Reading a minibinder interface on a monooxygenase

A tryptophan, with its broad indole ring, sits on a helix of the target at the site studied here. The target is a monooxygenase from Rhodobacterales, possibly just one domain of it, and the binder is an 85-residue minibinder.

Target sequence: MIEIVTFDLRPGTTREEVLAGAHKVADKWRAVPELVRKSFFHDPERGVAGAVYQWADPAAADRWHDAAWRASIVETYGSEPRVERYEMTLIADNELGKTEEYPAIR

Starting binder: MSDDEREQLRRRRRRQQRRILGQIEFLLARVRDPADAATLRGYYDRIAAAGDNVPEAVYKSFADFVSDLLKAEAARDNDPNAFAF

Here is the predicted structure of the unmutated complex.
Amino acid sequence: MIEIVTFDLRPGTTREEVLAGAHKVADKWRAVPELVRKSFFHDPERGVAGAVYQWADPAAADRWHDAAWRASIVETYGSEPRVERYEMTLIADNELGKTEEYPAIR
Amino acid sequence: MSDDEREQLRRRRRRQQRRILGQIEFLLARVRDPADAATLRGYYDRIAAAGDNVPEAVYKSFADFVSDLLKAEAARDNDPNAFAF
């Protein structure tokens, strides 16, 4: 499952501040067993930050992105996180040199 | 299931195993509690020995242990926003 999280930044938030915030949590996200990859991003023109999550287990996303996590985003960055979730169907992975199909979740 | 599909699943399971073993090594380099380190070494040995045939229940119990471990560390550090991003 692919999950995209975005949130609005306070006016005047710098690239350095966004990157520092990402570094503060990155090692803890590396320890999450159900998480295959988390890619952090920043759009300074729109004043938005967020991350793309690749989950091996979709149920884990609910466990980690719970009400307490949502409240922590609001406290830290001043806005509610937006969460979009998509079933992953196919990966073209040039680092592994493979294309892999994912079965439908039914 | 075709032979290609079976092979792809085995490759995916080996990648999962390698990822989890790497995460245990990452945790072992950082954990402060010797009891937690011993538990992590136990998971490492069980998962490494099973190869691409690790039971799902073992991965599930490991995930639950890590969730508790990370929450306990955040509480000890008085860091309620440990995952805020």
């Amino acid at each position: 499952m692919i999950e995209i999280v975005t949130f609005d930044l306070r006016p005047g938030t710098t690239r350095e501040e966004v990157l520092a915030g990402a570094h503060k949590v990155a090692d803890k996200w590396r320890a999450v067993p159900e998480l295959v990859r988390k890619s952090f991003f920043h759009d300074p023109e729109r004043g938005v930050a967020g991350a793309v999550y690749q989950w091996a287990d979709p149920a884990a996303a609910d466990r980690w992105h719970d009400a307490a996590w949502r409240a922590s985003i609001v406290e830290t960055y001043g806005s509610e996180p937006r969460v979009e979730r998509y079933e992953m169907t196919l990966i073209a992975d040039n680092e592994l040199g493979k294309t892999e199909e994912y079965p439908a979740i039914r | 299931m075709s032979d290609d599909e079976r092979e792809q699943l085995r490759r995916r399971r080996r990648r999962q195993q390698r990822r989890i073993l790497g995460q245990i090594e990452f945790l072992l380099a950082r954990v402060r509690d010797p009891a937690d380190a011993a538990t992590l070494r136990g998971y490492y040995d069980r998962i490494a020995a099973a190869g691409d045939n690790v039971p799902e229940a073992v991965y599930k119990s490991f995930a639950d242990f890590v969730s508790d471990l990370l929450k306990a560390e955040a509480a000890r550090d008085n860091d309620p926003n440990a995952f805020a991003f």

All structures and binding changes here are a computer model's predictions rather than laboratory observations. Each trial makes replacements in the running best, initially the starting binder, and is compared with it.

Trial 1 makes p.Phe62Val in binder helix 3, where the phenylalanine rests against target Pro33. Is this variant predicted to bind worse than the running best?

Result: No, about the same, and it is not kept. Valine makes no lasting contact with the target, which suggests that the ring's contact with Pro33 contributes little.

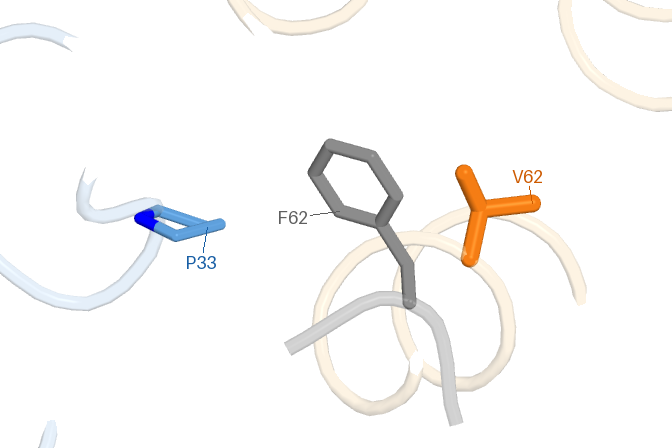
The p.Phe62Val replacement beside target Pro33, with the old side chain gray, the new one orange and target residues blue. In every panel, a dashed line is a polar contact in that particular model; a bond that most other predictions lack is treated as absent in the text.

Trial 2 makes p.Leu27Trp in binder helix 1, where the leucine meets target Ala31. How should this variant rank against the running best in predicted binding?

Result: Far below it. The complex cannot be modelled reliably, so the new contacts are unknown. The indole may be too bulky for the space beside Ala31.

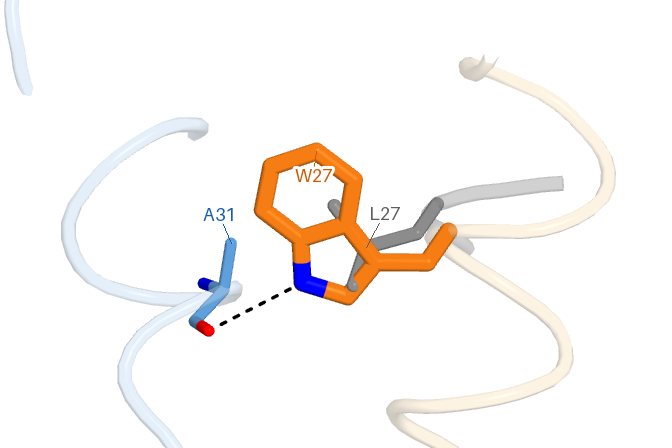
The p.Leu27Trp replacement with target Ala31.

Trial 3 makes p.Asp64Asn in binder helix 3, at an aspartate with no consistent hold on the target. Does predicted binding drop?

Result: No, it holds steady, and the running best stands. Asparagine is equally unengaged, so the charge seems unimportant in this design.

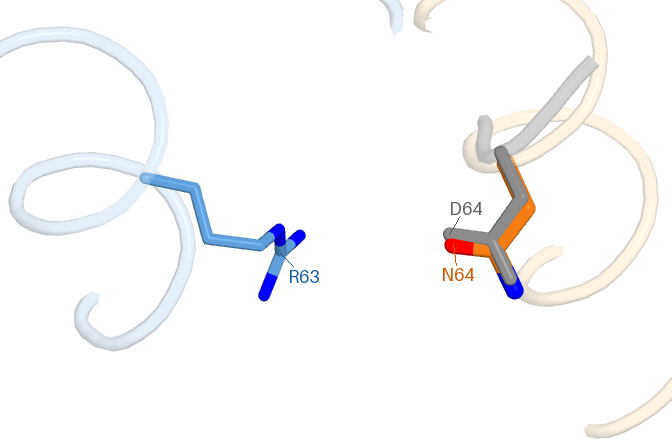
The p.Asp64Asn replacement near target Arg63.

Trial 4 combines p.Phe26Ile in helix 1 with p.Phe83Leu in the binder's tail loop. Phe26 lies against target Asp27 and Arg30, while Phe83 nestles among target Lys28, Trp29 and Trp64 and forms a backbone hydrogen bond to Trp69. Is the variant predicted to bind less or more avidly?

Result: Less avidly. Ile26 keeps only Arg30, and Leu83 merely grazes target Lys28, Trp69 and Ser72. Leucine may fill the tryptophan-lined space poorly, though either replacement could be responsible.

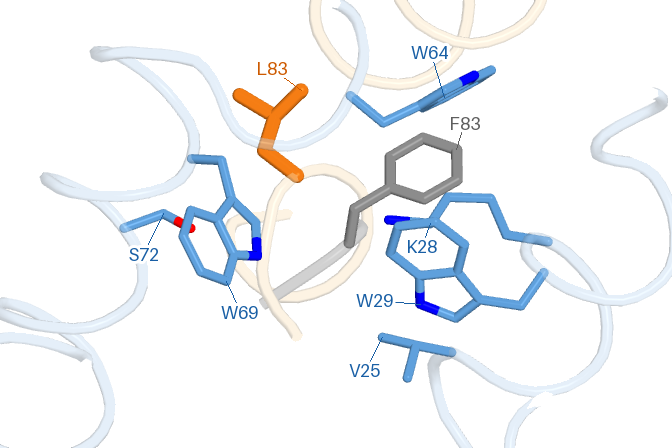
The p.Phe83Leu replacement with target Val25, Lys28, Trp29, Trp64, Trp69 and Ser72.

Trial 5 combines p.Arg15Leu in helix 1 with p.Phe85Glu at the binder's end. Arg15 forms a salt bridge with target Glu100. Phe85 fills a pocket of target Phe7, Val18, Gly21, Ala22, Val25, Phe40 and Gly50, its backbone hydrogen-bonded to Lys38 and Tyr53. Should we expect worse binding?

Result: Yes, worse binding is predicted. Leu15 trades the salt bridge for contact with target Leu96. Glu85 keeps the backbone bonds and target Phe7 and hydrogen-bonds to target Tyr77, but leaves most of the pocket. A charge in so greasy a space is probably costly, although the two effects cannot be separated.

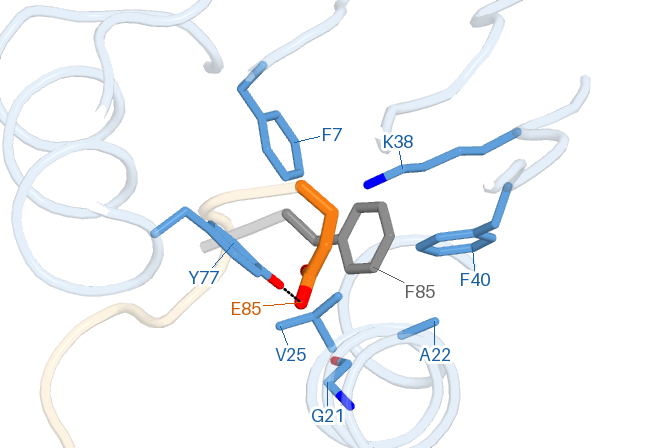
The p.Phe85Glu replacement with target Phe7, Gly21, Ala22, Val25, Lys38, Phe40 and Tyr77.

Trial 6 combines p.Arg12Glu in helix 1 with p.Asn81Tyr in the tail. Arg12 hydrogen-bonds to the backbone of target Glu101 and leans on Tyr102, while Asn81 brushes target Val25, Ser72, Glu75 and Thr76. Where should the variant rank in predicted binding?

Result: Below the running best. Glu12 loses the hydrogen bond and only skims target Tyr102 and Pro103, and Tyr81 finds no firm contact. An acid plausibly suits this glutamate-bearing stretch badly, but neither replacement is tested alone.

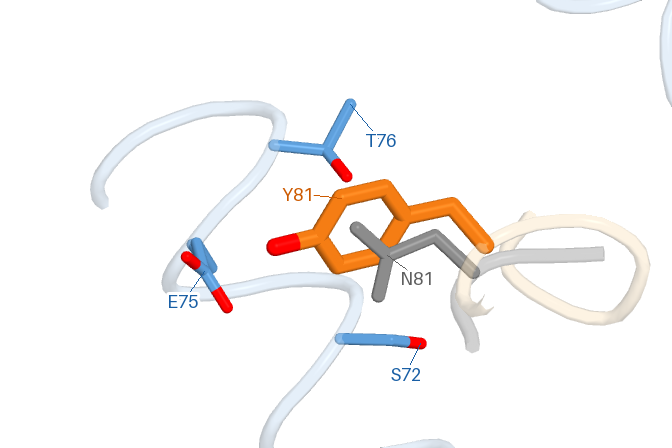
The p.Asn81Tyr replacement with target Ser72, Glu75 and Thr76.

Trial 7 makes p.Phe26His, at the helix 1 ring lying against target Asp27 and Arg30. Judge the variant: does predicted binding drop?

Result: No, it climbs, and this becomes the running best. Histidine keeps both contacts, adds target Ala31 and hydrogen-bonds to the backbone of Asp27. A ring that can also bond probably suits this polar patch better than a purely hydrophobic one.

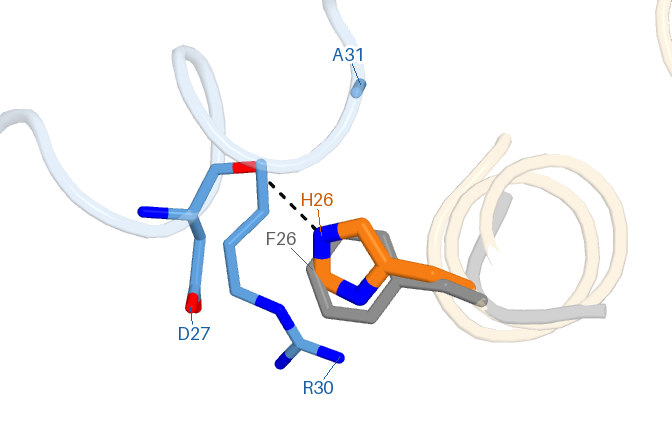
The p.Phe26His replacement with target Asp27, Arg30 and Ala31.

Trial 8 makes p.Asp52Pro in a binder loop, where the aspartate has no regular contact with the target. Is the variant expected to bind less or more avidly?

Result: About equally avidly in the model, so it is not kept. Proline also stays clear of the target, and the loop apparently tolerates its rigidity.

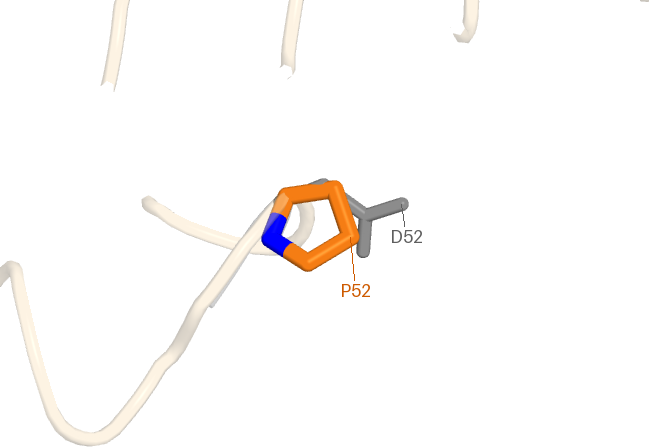
The p.Asp52Pro replacement, with no target residue near enough to draw.

Trial 9 makes p.Ser67Phe in binder helix 3, where the small serine touches target Trp64. Is this variant predicted to bind worse than the running best?

Result: No, it should bind better, and it is carried forward. Phe67 lies against both target Arg63 and Trp64. Nearby, the backbone of binder Ala63 hydrogen-bonds to that arginine, binder Asp64 forms a salt bridge with it, and binder Lys71 reaches Trp64. The ring likely covers surface that serine left open and helps seat the helix.

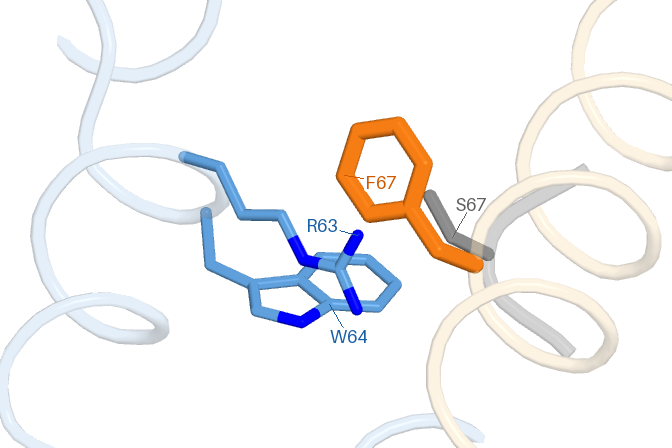
The p.Ser67Phe replacement with target Arg63 and Trp64.

Trial 10 combines p.Arg19Ile in helix 1 with p.Phe85Tyr. Arg19 hydrogen-bonds to the backbone of target Pro33 and touches Val36, while Phe85 occupies its pocket, now also meeting target Tyr77. How should the variant rank in predicted binding?

Result: Below the running best. Ile19 loses hold of the target, whereas Tyr85 keeps the pocket contacts and adds a hydrogen bond to the backbone of target Phe41. The lost arginine is the likelier cause, though this pair cannot establish that.

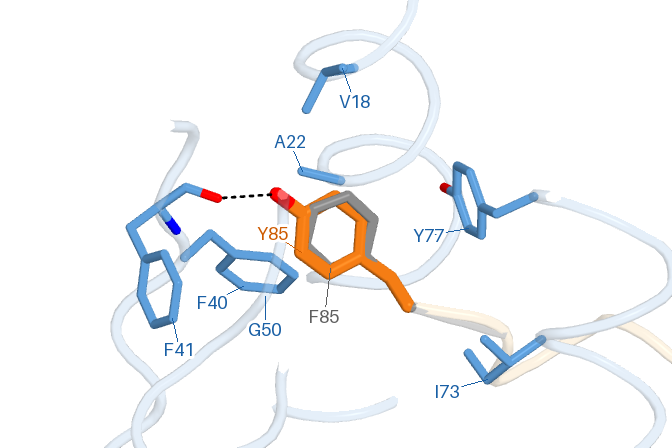
The p.Phe85Tyr replacement with target Val18, Ala22, Phe40, Phe41, Gly50, Ile73 and Tyr77.

Trial 11 combines p.Arg12Glu and p.Leu27Phe in helix 1. Arg12 now forms a salt bridge with target Glu100 besides engaging Glu101 and Tyr102, and Leu27 meets target Ala31. Does predicted binding drop?

Result: Yes, it drops steeply. Glu12 disengages, while Phe27 still touches Ala31. Repulsion from the target's glutamates and crowding at binder position 27 may both contribute.

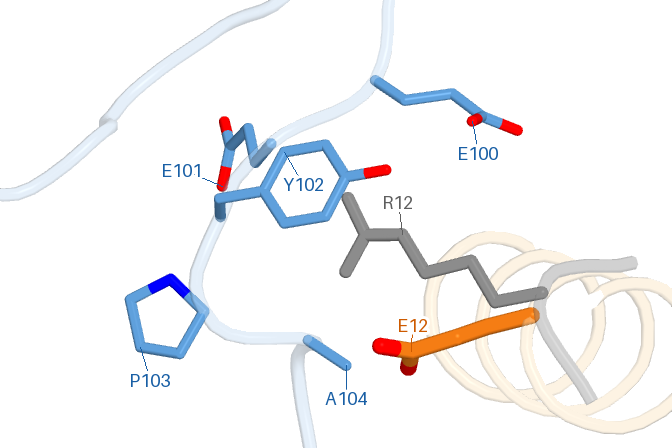
The p.Arg12Glu replacement with target Glu100, Glu101, Tyr102, Pro103 and Ala104.

Trial 12 combines p.Val66Ala and p.Phe67Leu in helix 3. Val66 touches target Pro33, and Phe67 spans target Arg63 and Trp64. Is the variant predicted to bind less or more avidly?

Result: Far less avidly in the model. Ala66 still meets Pro33, but Leu67 keeps only Trp64, and the neighboring bonds to Arg63 disappear. This fits a role for the ring in organizing that patch, though the smaller residue at 66 may share the blame.

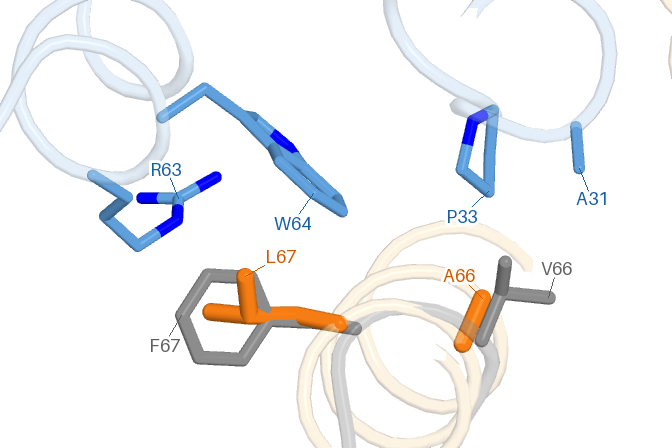
The p.Phe67Leu and p.Val66Ala replacements with target Ala31, Pro33, Arg63 and Trp64.

Trial 13 combines p.Phe67Asp and p.Phe83Asp. Both binder rings touch target Trp64, with Phe67 also against Arg63 and Phe83 against Lys28 and Trp29. Should we expect worse binding?

Result: Yes, far worse binding is predicted. Asp67 makes only glancing contact with Arg63 and Trp64, and Asp83 just brushes target Val25 and Ser72. Despite the positive charges nearby, these spots seem to need broad nonpolar surfaces, though the loss cannot be apportioned.

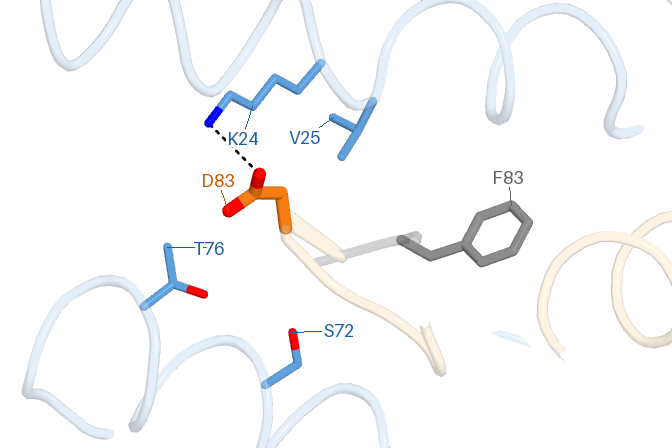
The p.Phe83Asp replacement with target Lys24, Val25, Ser72 and Thr76, the old binder laid onto the new pose.

Trial 14 combines p.Leu27Ala in helix 1 with p.Phe62Leu in helix 3. Leu27 meets target Ala31, and Phe62 meets target Pro33. Where should the variant rank in predicted binding?

Result: Above the running best, which it replaces. Ala27 has only faint contact with Ala31, and Leu62 retains Pro33. Binder Gln23 gains a hydrogen bond to the backbone of target Leu35, and binder Val66 reaches Ala31. Less bulk may let the helices settle closer, consistent with the losses when position 27 grows, but neither replacement earns sole credit.

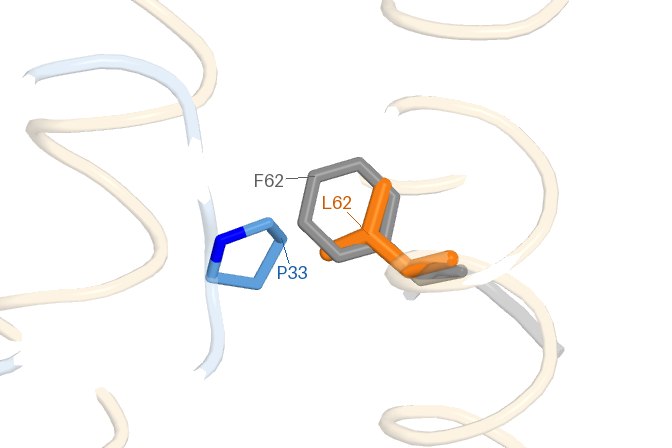
The p.Phe62Leu replacement with target Pro33.

Trial 15 makes p.Phe85Tyr alone, at the terminal ring enclosed by target residues including Phe7, Val18, Phe40 and Tyr77. Does predicted binding drop?

Result: No, it holds steady, and phenylalanine stays. Tyrosine preserves the pocket contacts and again bonds to the backbone of target Phe41, perhaps only repaying the cost of burying its hydroxyl. This points further toward p.Arg19Ile as the cause of the loss in trial 10.

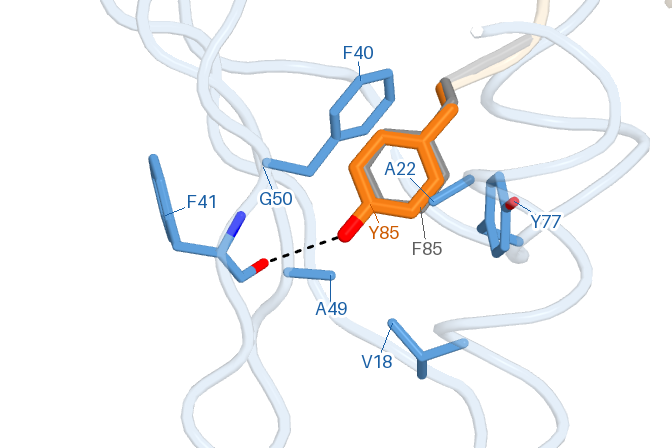
The p.Phe85Tyr replacement with target Val18, Ala22, Phe40, Phe41, Ala49, Gly50 and Tyr77.

Trial 16 combines p.Lys71Glu in helix 3 with p.Asn81Ala in the tail. Lys71 lies along target Trp64, while Asn81 now touches target Ser72 and hydrogen-bonds to Glu75. Is the variant expected to bind less or more avidly?

Result: Far less avidly, by prediction. No trustworthy arrangement of the complex emerges, so the contacts cannot explain the loss or assign it to either replacement.

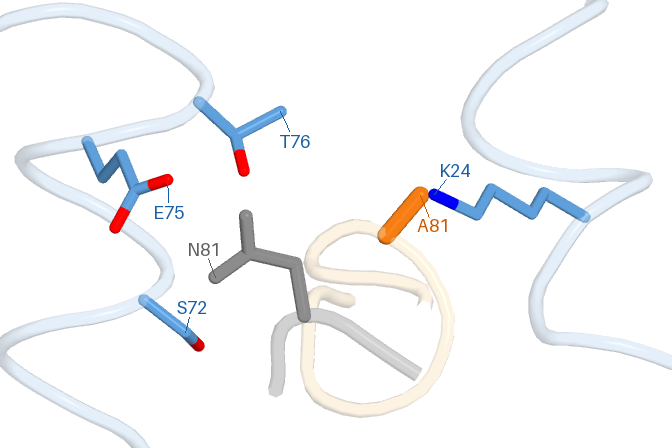
The p.Asn81Ala replacement with target Lys24, Ser72, Glu75 and Thr76, the variant laid onto the earlier design's pose.

Trial 17 makes p.Phe83Tyr, at the tail ring held among target Lys28, Trp29 and Trp64, with its backbone bond to Trp69. Is this variant predicted to bind worse than the running best?

Result: Yes, worse. Tyr83 loses those contacts and only skims target Ala68, Trp69 and Ser72. Unlike the terminal pocket, this space seems unable to accommodate a hydroxyl.

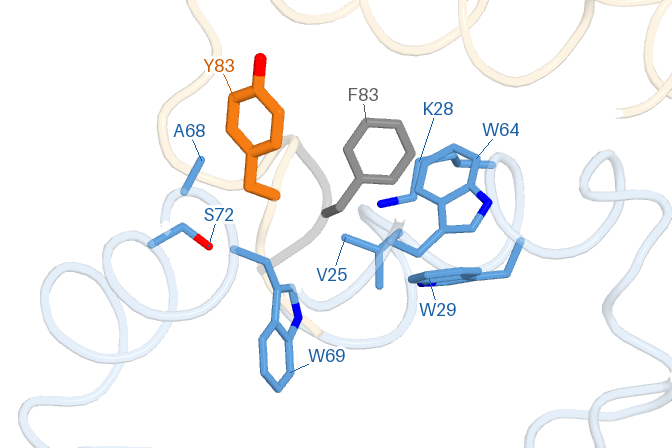
The p.Phe83Tyr replacement with target Val25, Lys28, Trp29, Trp64, Ala68, Trp69 and Ser72.

The overall best comes from trial 14 and carries p.Phe26His, p.Leu27Ala, p.Phe62Leu and p.Ser67Phe. It is predicted to bind far better than the starting binder, with a confidently modelled interface.

Final binder: MSDDEREQLRRRRRRQQRRILGQIEHALARVRDPADAATLRGYYDRIAAAGDNVPEAVYKSLADFVFDLLKAEAARDNDPNAFAF

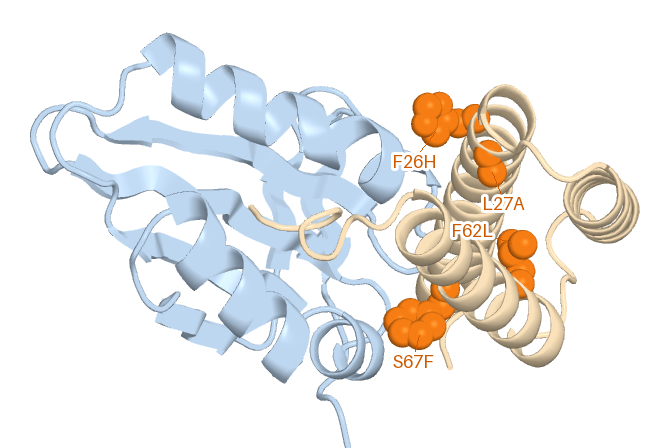
The whole final complex, with the target pale blue, the binder pale orange and side chains that differ from the start as orange spheres.

The predictions favor aromatic anchors on the binder: phenylalanine or tyrosine at 85 in the hydrophobic pocket, phenylalanine at 83 among the target's tryptophans, and phenylalanine at 67 across target Arg63 and Trp64. Along helix 1, they favor histidine at 26 beside target Asp27, Gln23 and Arg19 bonding to the target backbone around Pro33, and Arg12 and Arg15 facing target Glu100. Alanine at 27 with leucine at 62 suits the surface at target Ala31 and Pro33.

The predictions argue most directly against tryptophan at binder position 27 and tyrosine at 83. On the less certain evidence of paired replacements, they also discourage acids at 12, 67, 83 and 85, leucine in place of the rings at 67 and 83, and giving up Lys71 and Asn81 together.